The target is a secreted protein from Streptomycetaceae.

Target sequence: MRRTERTLAVTALTACALIGVATGPAAASGDVLLPHPGPEGLVWVEEWTGDGGVASGGAWEKLPTVLTVACEGGGDVRVTMSQESEVAAFTVDCPAGEAAVGSVTMDPGVVRSGSFVIGVDASADTIRWALTVTQPES

Starting nanobody, numbered sequentially along the chain: ELQLVESGGGLVQAGGSLTVSCAASGFTLSYYTMHWSRQAPGKERELVATIGFSGRTNYADTVKGRFTISRDNAKNTLYLQMNSLKPEDTAMYYCARDKVGPTGRGYWGQGTQVTVSG

The two are predicted to dock like this:
């Protein structure tokens, strides 16, 4: 049985995006898979297609870490987060007609302070995805 | 067409101060985590300082208390204020943004040389 992590966060984001996006031209809400995560964010990848990844930093070990991926296009993406070793991995199913969202929350201490690398291994080179990393306080 | 241009490097005496700058174009600097790194000849690149979306900063132990990363969002410019400089701080200093791609490298600028004598 395949498990996909689907959240209604897209619904909440879509509602906020619809209010703001009705005024936007080329970067309209219809193309935005995940909005900018705000001040608690460390990473915002607006959109990529196929295999990819991001290298970033500024993680603080005393905070939890939330890694979120949205994707569409038929297939799936396998997402990994690594420092010296892999600290998280999960898969998001990517429907052909509508974006899906998956996330993992890591307790404080799982991600050490400093740099990290995220990999996204897409099952097809036509899959669009977006990614955020946040460290919410409290 | 994303561009990061470092400037402000030069020769400075040990114990002195210097500020290097990084002008960003093609993207809004405050929407991304920005970094300063450095590389001395024959050595591996070292992450020096990081500033996140909110302005939250992080520093390498070797520079903590002496260096300050900051940004001016109106000028879309990143800064590194370096105080109490030591000969060991001599290096090419690079600013960088997270990079999306097959390798995920977040490294964009050509660098600015800082040389600390004495």
């Amino acid at each position: 049985m395949r498990r996909t992590e689907r959240t209604l966060a897209v619904t909440a984001l879509t509602a906020c995006a619809l209010i703001g996006v009705a005024t936007g031209p080329a970067a309209a809400s219809g193309d935005v898979l995940l909005p900018h995560p705000g001040p608690e964010g460390l990473v915002w990848v607006e959109e990529w297609t196929g295999d990819g990844g991001v290298a970033s930093g500024g993680a603080w070990e005393k905070l939890p870490t939330v890694l979120t991926v949205a994707c569409e296009g038929g297939g799936d993406v396998r997402v990994t987060m690594s420092q010296e070793s892999e600290v998280a991995a999960f898969t998001v199913d990517c429907p052909a007609g509508e974006a899906a969202v998956g996330s993992v929350t890591m307790d404080p201490g799982v991600v050490r302070s400093g740099s990290f690398v995220i990999g996204v291994d897409a099952s097809a080179d036509t899959i669009r995805w977006a990614l955020t990393v946040t460290q919410p306080e409290s | 067409e994303l561009q990061l241009v470092e400037s402000g490097g030069g020769l400075v005496q040990a114990g002195g101060s210097l500020t290097v700058s990084c002008a960003a174009s093609g993207f809004t600097l405050s929407y991304y985590t920005m970094h300063w790194s450095r590389q001395a000849p024959g050595k591996e690149r070292e992450l020096v300082a990081t500033i996140g979306f909110s302005g939250r900063t992080n520093y390498a132990d070797t520079v903590k208390g002496r260096f300050t990363i900051s940004r001016d969002n109106a000028k879309n410019t990143l800064y590194l204020q370096m105080n109490s400089l030591k000969p060991e701080d001599t290096a090419m200093y690079y600013c960088a943004r997270d990079k999306v791609g097959p390798t995920g490298r977040g490294y964009w600028g050509q660098g600015t040389q800082v040389t600390v004598s004495g």

All structures and binding outcomes described here are computational estimates, and none has been measured.

Step 1 puts isoleucine in place of Gly101 in the binder's CDR3: predicted binding holds steady against the starting design, which serves as the reference until a variant surpasses it. Isoleucine keeps the backbone hydrogen bond to target Gly53 and adds packing against Gly53, Val54 and Ala55. Binder Lys99 gains a backbone bond to target Ala55, but binder Tyr31 and Phe53 lose contact with target Trp44. These changes may offset one another, and the substitution is not kept.

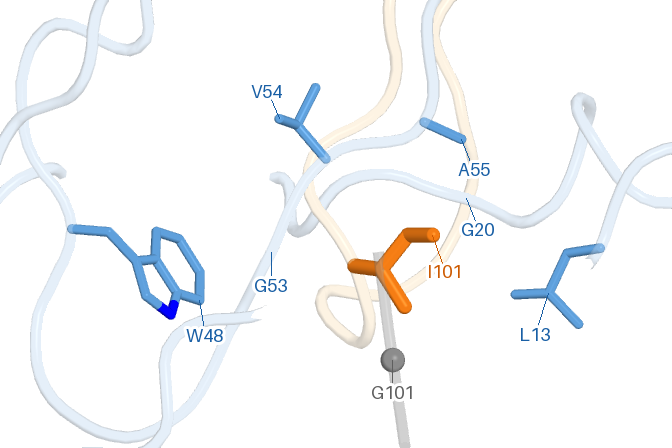
Isoleucine in place of Gly101 near target Gly53, Val54 and Ala55, with the old residue gray, the new side chain orange and target residues blue. The close-ups each come from a single predicted structure, whose polar contacts are dashed; the text follows the consensus of the predictions, so the two can differ.

In the models for step 2, the variant with tyrosine in place of Val100 binds less favorably than the reference. This CDR3 valine rests against target Val45, Trp48 and Trp129, whereas the tyrosine variant cannot be placed reliably. The hydrophobic patch may lack room for a large ring. Valine stays.

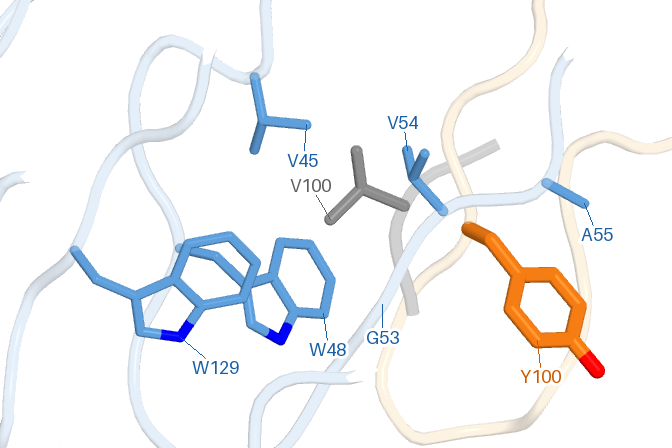
Tyrosine in place of Val100, with target Val45, Trp48 and Trp129.

With the reference as the baseline, step 3, glycine in place of Ser54 and alanine in place of Val100, greatly raises predicted affinity. In CDR2, serine's packing against target Pro39 gives way to a backbone hydrogen bond with that residue, perhaps permitted by glycine's flexibility. Alanine keeps contact with target Val45 and Trp48 but not Trp129, and binder Pro102 now meets Trp48 too. Neither substitution can be credited alone, and both enter the new reference.

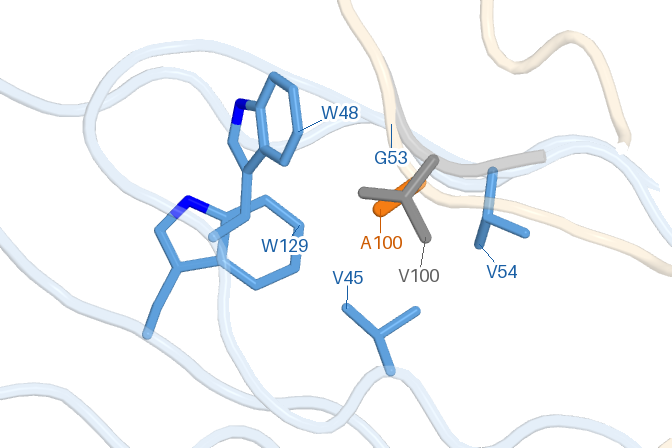
Alanine in place of Val100, with target Val45, Trp48 and Trp129.

The computed binding outcome for step 4, leucine in place of Arg56 in CDR2, is a large loss against the reference. Arginine forms a salt bridge with target Glu137, which a shorter, uncharged side chain cannot reproduce. The variant has no dependable pose, so the missing charge pair is only a likely cause. Arginine is retained.

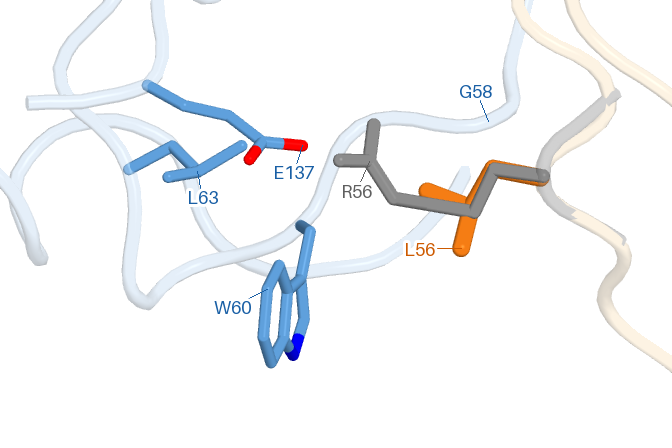
Leucine in place of Arg56, laid onto the reference pose beside target Trp60, Leu63 and Glu137.

Following step 5, isoleucine in place of Arg56 and asparagine in place of Gly101, the modelled complex shows severely impaired binding. In the reference, these positions supply the salt bridge to target Glu137 and the backbone bond to target Gly53. The variant's placement is uncertain. Removing arginine could account for the result, leaving the effect of asparagine unknown. Neither substitution is kept.

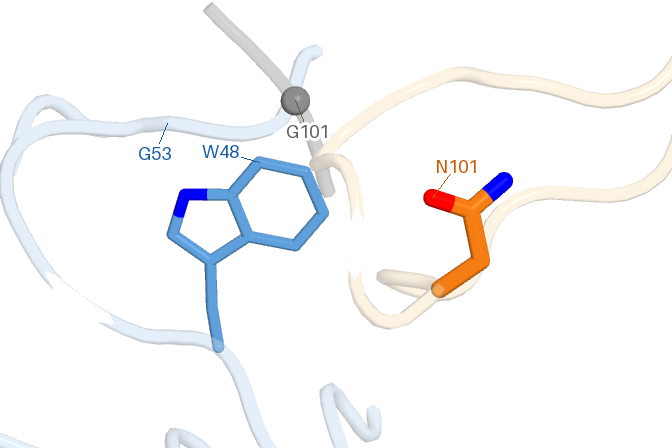
Asparagine in place of Gly101, laid onto the reference pose beside target Trp48 and Gly53.

For step 6, glutamine in place of Tyr31 in CDR1, the prediction is that binding deteriorates. Both residues lie against target His36 and hydrogen-bond to it through their backbone, so the local contacts do not explain the difference. Elsewhere, a backbone bond between binder Gly104 and target Ala55 disappears, which may contribute. The reference keeps tyrosine.

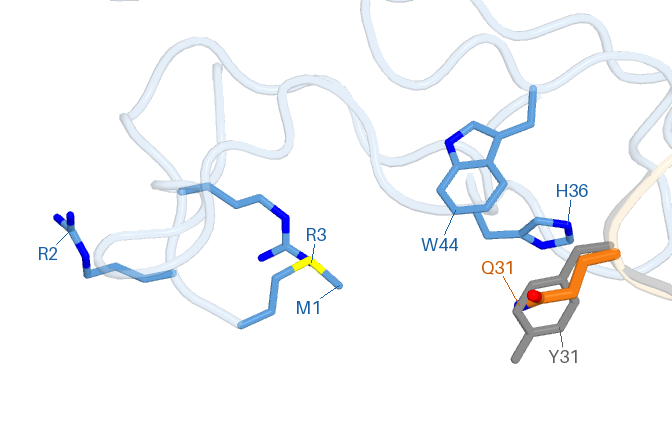
Glutamine in place of Tyr31, with target His36 and Trp44.

Step 7 puts leucine in place of Phe53 in CDR2: predicted binding deteriorates sharply versus the reference. The phenyl ring covers target His36 through Pro39 and Gly41 through Trp44. Leucine gives up Gly38, Pro39 and Trp44, although it gains a backbone bond to Gly41. New contacts from binder Leu47 to target Gly114 and from binder Thr50 to target Gly58 do not compensate. This broad surface appears to suit a flat aromatic ring, and phenylalanine stays.

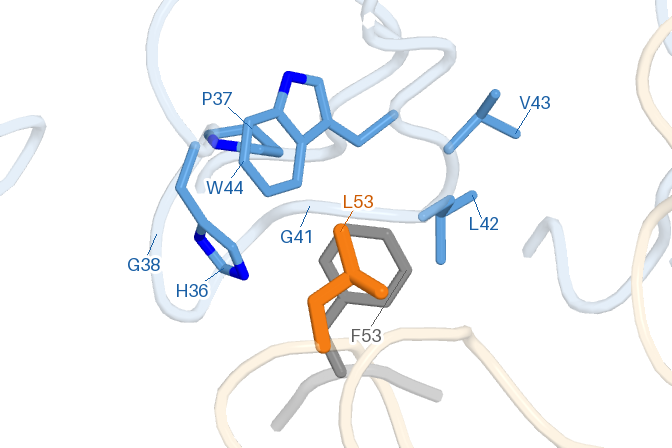
Leucine in place of Phe53, with target His36, Pro37, Gly41, Leu42 and Trp44.

In the models for step 8, the variant with isoleucine in place of Asp98 binds far less favorably than the reference. This CDR3 aspartate touches target Val54 and Ser56 and hydrogen-bonds to the serine. No reliable arrangement emerges for the variant, but a branched hydrocarbon cannot form that bond and may fit poorly beside a polar partner. The substitution is dropped.

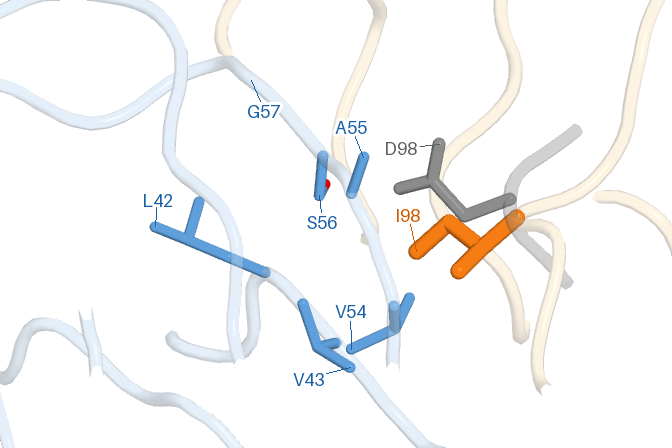
Isoleucine in place of Asp98, with target Val43, Val54 and Ser56.

Relative to the reference, step 9, tyrosine in place of Arg56 and threonine in place of Asp98, greatly lowers expected affinity. The original residues bond to target Glu137 and Ser56, respectively, and the variant's contacts cannot be assigned with confidence. Tyrosine lacks the positive charge, while threonine, though polar, may lack the reach or geometry of aspartate. Their effects cannot be separated, and neither is carried forward.

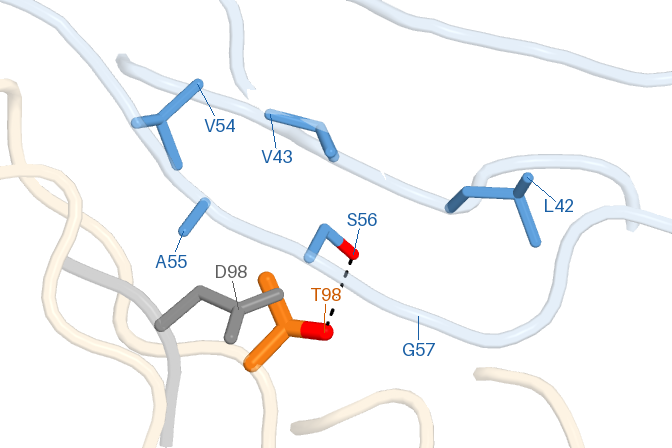
Threonine in place of Asp98, with target Val43, Val54 and Ser56.

The predicted binding outcome for step 10, valine in place of Thr33 in CDR1 and leucine in place of Gly104 in CDR3, is a large loss. In the reference, Thr33 hydrogen-bonds to the backbone of target Leu42, and Gly104 pairs with the backbone of target Ala55. The variant yields no trustworthy pose. Valine removes threonine's hydroxyl and leucine may crowd a close backbone approach, so either could be responsible. Both are discarded.

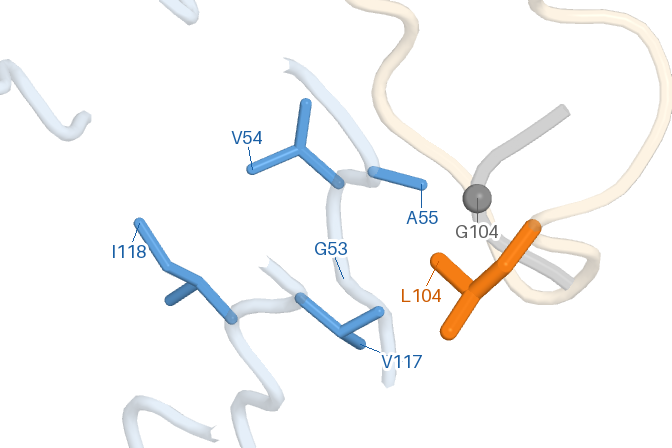
Leucine in place of Gly104, with target Val54, Ala55 and Val117.

Following step 11, phenylalanine in place of Tyr32 in CDR1, the complex shows weaker computed binding than the reference. The ring still lies against target Trp44, but the hydrogen bond to target Glu46 is gone. Because the side chains differ only by a hydroxyl, that polar contact probably contributes. Tyrosine is retained.

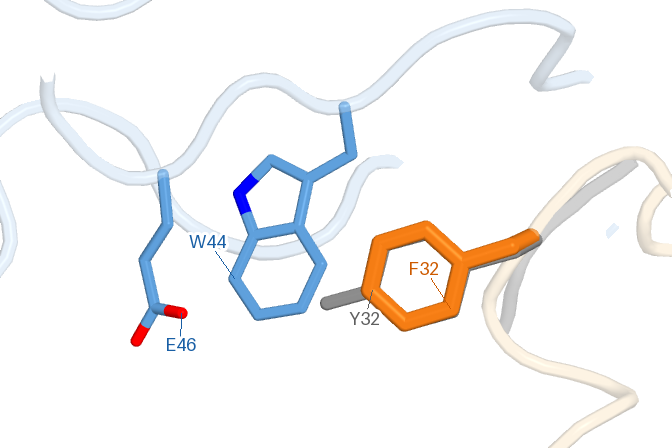
Phenylalanine in place of Tyr32, with target Trp44 and Glu46.

For step 12, isoleucine in place of Gly52 in the binder's CDR2, the prediction is that binding improves greatly. Glycine makes no consistent target contact, whereas isoleucine reaches target Leu42 and Gly58, apparently filling vacant space with a hydrophobic group. Binder Thr50 also comes against target Gly58, and binder Arg56 adds hydrogen bonds to target Gln135 and the Gly58 backbone. This variant becomes the reference.

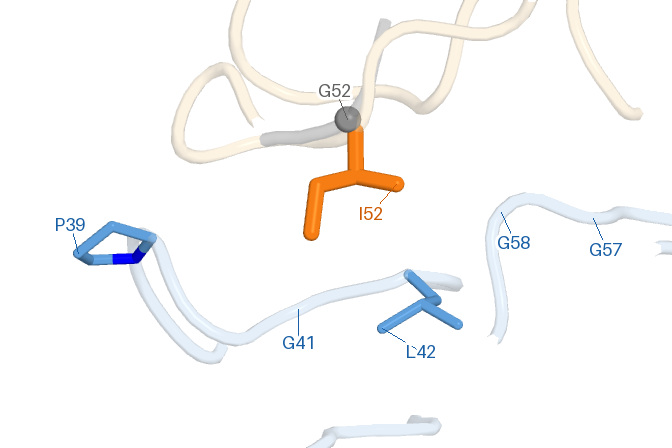
Isoleucine in place of binder Gly52, with target Leu42, Gly57 and Gly58.

Step 13 puts leucine in place of Tyr32: modelled binding falls far below that of the reference. Tyrosine packs against target Trp44 and bonds to Glu46, while leucine only grazes the tryptophan and offers no polar group. The salt bridge between binder Arg56 and target Glu137 is also lost, suggesting that a poor fit in CDR1 can disturb CDR2. The reference is unchanged.

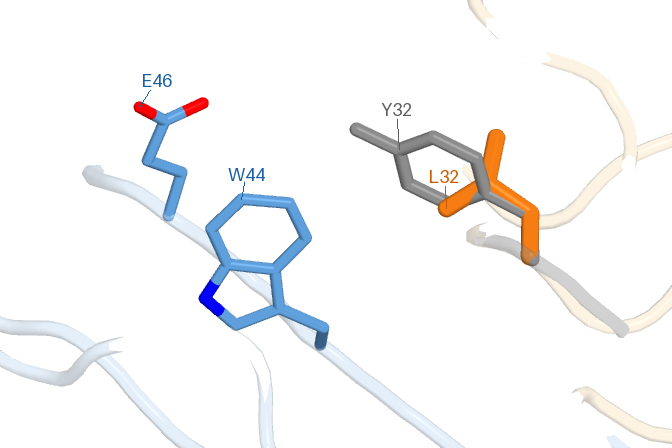
Leucine in place of Tyr32, with target Trp44 and Glu46.

In the models for step 14, the variant with glutamine in place of Asp98 binds about as favorably as the reference. Glutamine preserves the hydrogen bond to target Ser56, adds bonds to the backbone of target Leu42 and Trp44, and shifts its packing from Val54 and Ser56 to Val43. Binder Thr50 also touches target Gly57. The added contacts bring no net benefit, but the tolerance suggests that hydrogen bonding matters more here than negative charge. Aspartate stays.

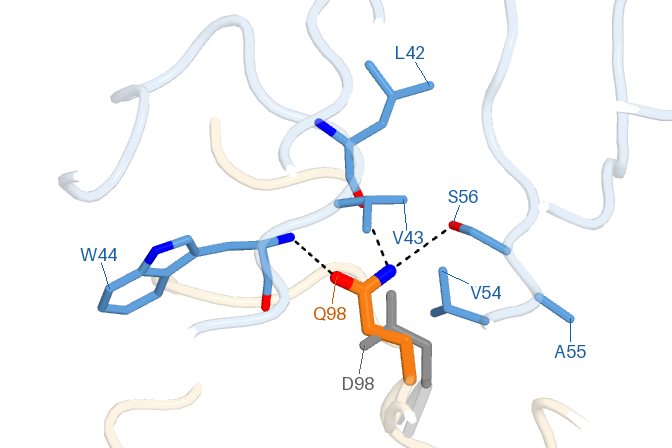
Glutamine in place of Asp98, with target Leu42, Val43, Trp44 and Ser56.

With the reference as the baseline, step 15, arginine in place of Tyr32 and tyrosine in place of Gly54, sharply lowers predicted affinity. Arginine maintains packing against target Trp44, bonds to its backbone and forms a salt bridge with Glu46. The new tyrosine lies against target Gly38 and Pro39 but lacks glycine's backbone bond to Pro39, and binder Phe53 loses a backbone bond to target Gly41. Disrupted backbone pairing may outweigh the added contacts, although neither substitution is tested alone. Both are dropped.

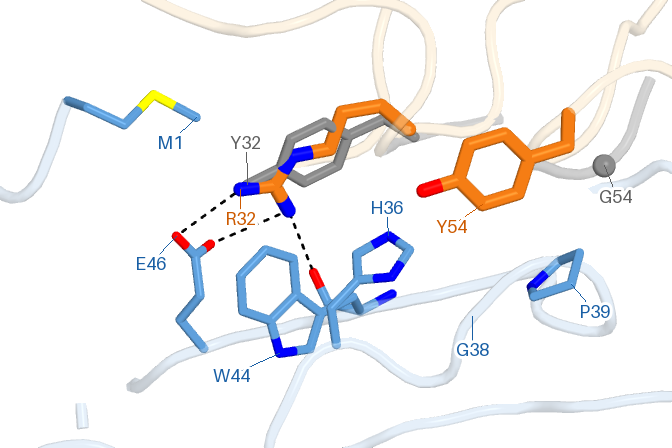
Arginine in place of Tyr32 and tyrosine in place of Gly54, with target Gly38, Pro39, Trp44 and Glu46.

The computed binding outcome for step 16, phenylalanine in place of Gly106 in CDR3, is a gain over the reference. Glycine has no persistent contact with the target, while the new ring settles against target Ala55. The backbone bond from binder Gly104 to that alanine is lost, so the added nonpolar packing seems to be worth more than the bond. Phenylalanine is carried into the new reference.

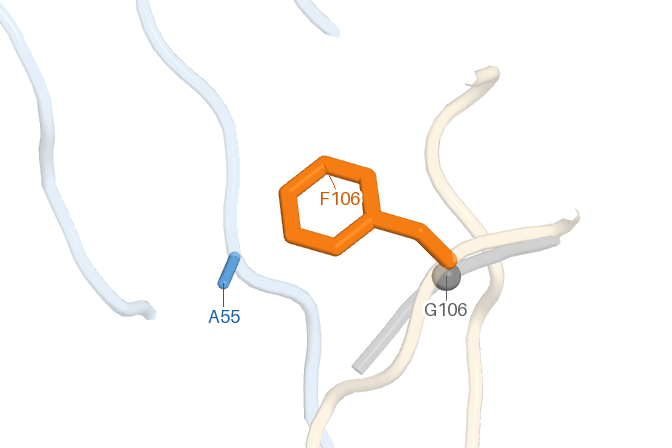
Phenylalanine in place of Gly106, with target Ala55.

Following step 17, leucine in place of Phe53 and proline in place of Phe106, the complex shows greatly impaired predicted binding. Leucine retains target His36, Pro37, Gly41 and Leu42 but loses Gly38, Pro39, Val43, Trp44 and the backbone bond to Gly41. Proline gives up the contact with target Ala55. Step 7 suggests that leucine could suffice for a loss this large, so proline's share is uncertain. Both phenylalanines stay.

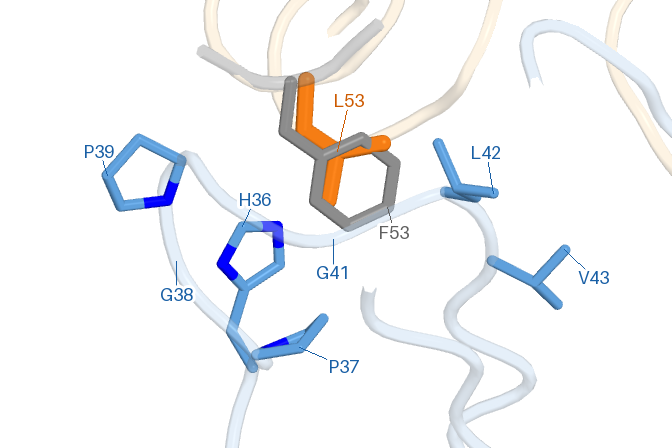
Leucine in place of Phe53, with target His36 through Pro39 and Gly41 through Val43.

For step 18, lysine in place of Ala100, the prediction is that binding deteriorates. Alanine touches only target Val45 in the reference, while lysine also reaches Trp48 and forms a salt bridge with Glu46. The contacts alone do not explain the loss, but confining a long, charged side chain beside a hydrophobic patch may cost more than the salt bridge returns. Alanine is retained.

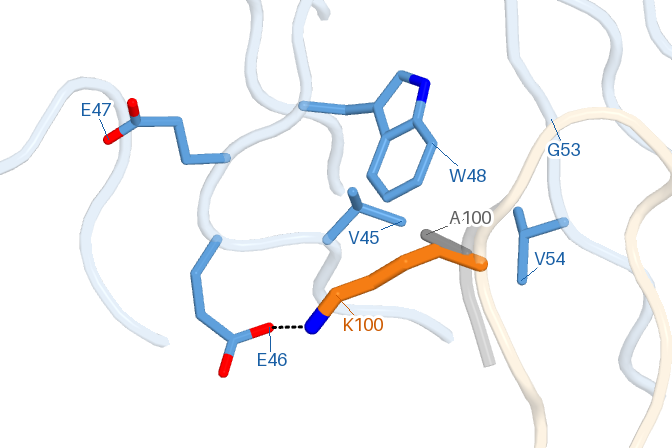
Lysine in place of Ala100, with target Val45, Glu46 and Trp48.

The best design overall is the reference from step 16, which is predicted to bind far better than the start. It carries isoleucine in place of Gly52, glycine in place of Ser54, alanine in place of Val100 and phenylalanine in place of Gly106, and its interface is modelled with confidence.

Final sequence: ELQLVESGGGLVQAGGSLTVSCAASGFTLSYYTMHWSRQAPGKERELVATIIFGGRTNYADTVKGRFTISRDNAKNTLYLQMNSLKPEDTAMYYCARDKAGPTGRFYWGQGTQVTVSG

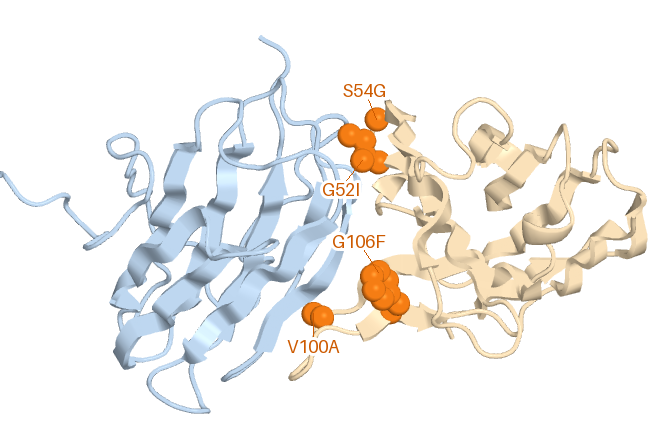
The whole final complex, with the target pale blue, the binder pale orange and the side chains that differ from the start as orange spheres.

Against this target, the predictions favor an interface centered on the binder's CDR2. Position 52 benefits from a hydrophobic side chain against target Leu42 and Gly58, and position 53 from an aromatic ring spanning the target segment from His36 to Trp44. Glycine at 54 pairs with the backbone of target Pro39, although its benefit is seen only together with alanine at 100. Arginine at 56 supplies both the charge for target Glu137 and the reach for Gly58, Trp60 and Gln135.

In CDR1, the models favor tyrosine at 31 against target His36, tyrosine at 32 against target Trp44 and, less certainly, threonine at 33 for the target Leu42 backbone. In CDR3, they favor aspartate or glutamine at 98, a small nonpolar residue at 100 beside target Val45, and phenylalanine at 106 on target Ala55, with binder Gly101 and Pro102 meeting target Gly53 and Trp48. The hydrogen bonds from binder Tyr32 to target Glu46 and from binder Asp98 to target Ser56 are absent from the final model, so those residue preferences are firmer than their explanations.

The predictions argue against removing the charge at binder position 56, replacing the rings at 31, 32 or 53, putting isoleucine at 98, or placing a bulky residue at 100. Additional contacts, even salt bridges, do not by themselves improve predicted binding.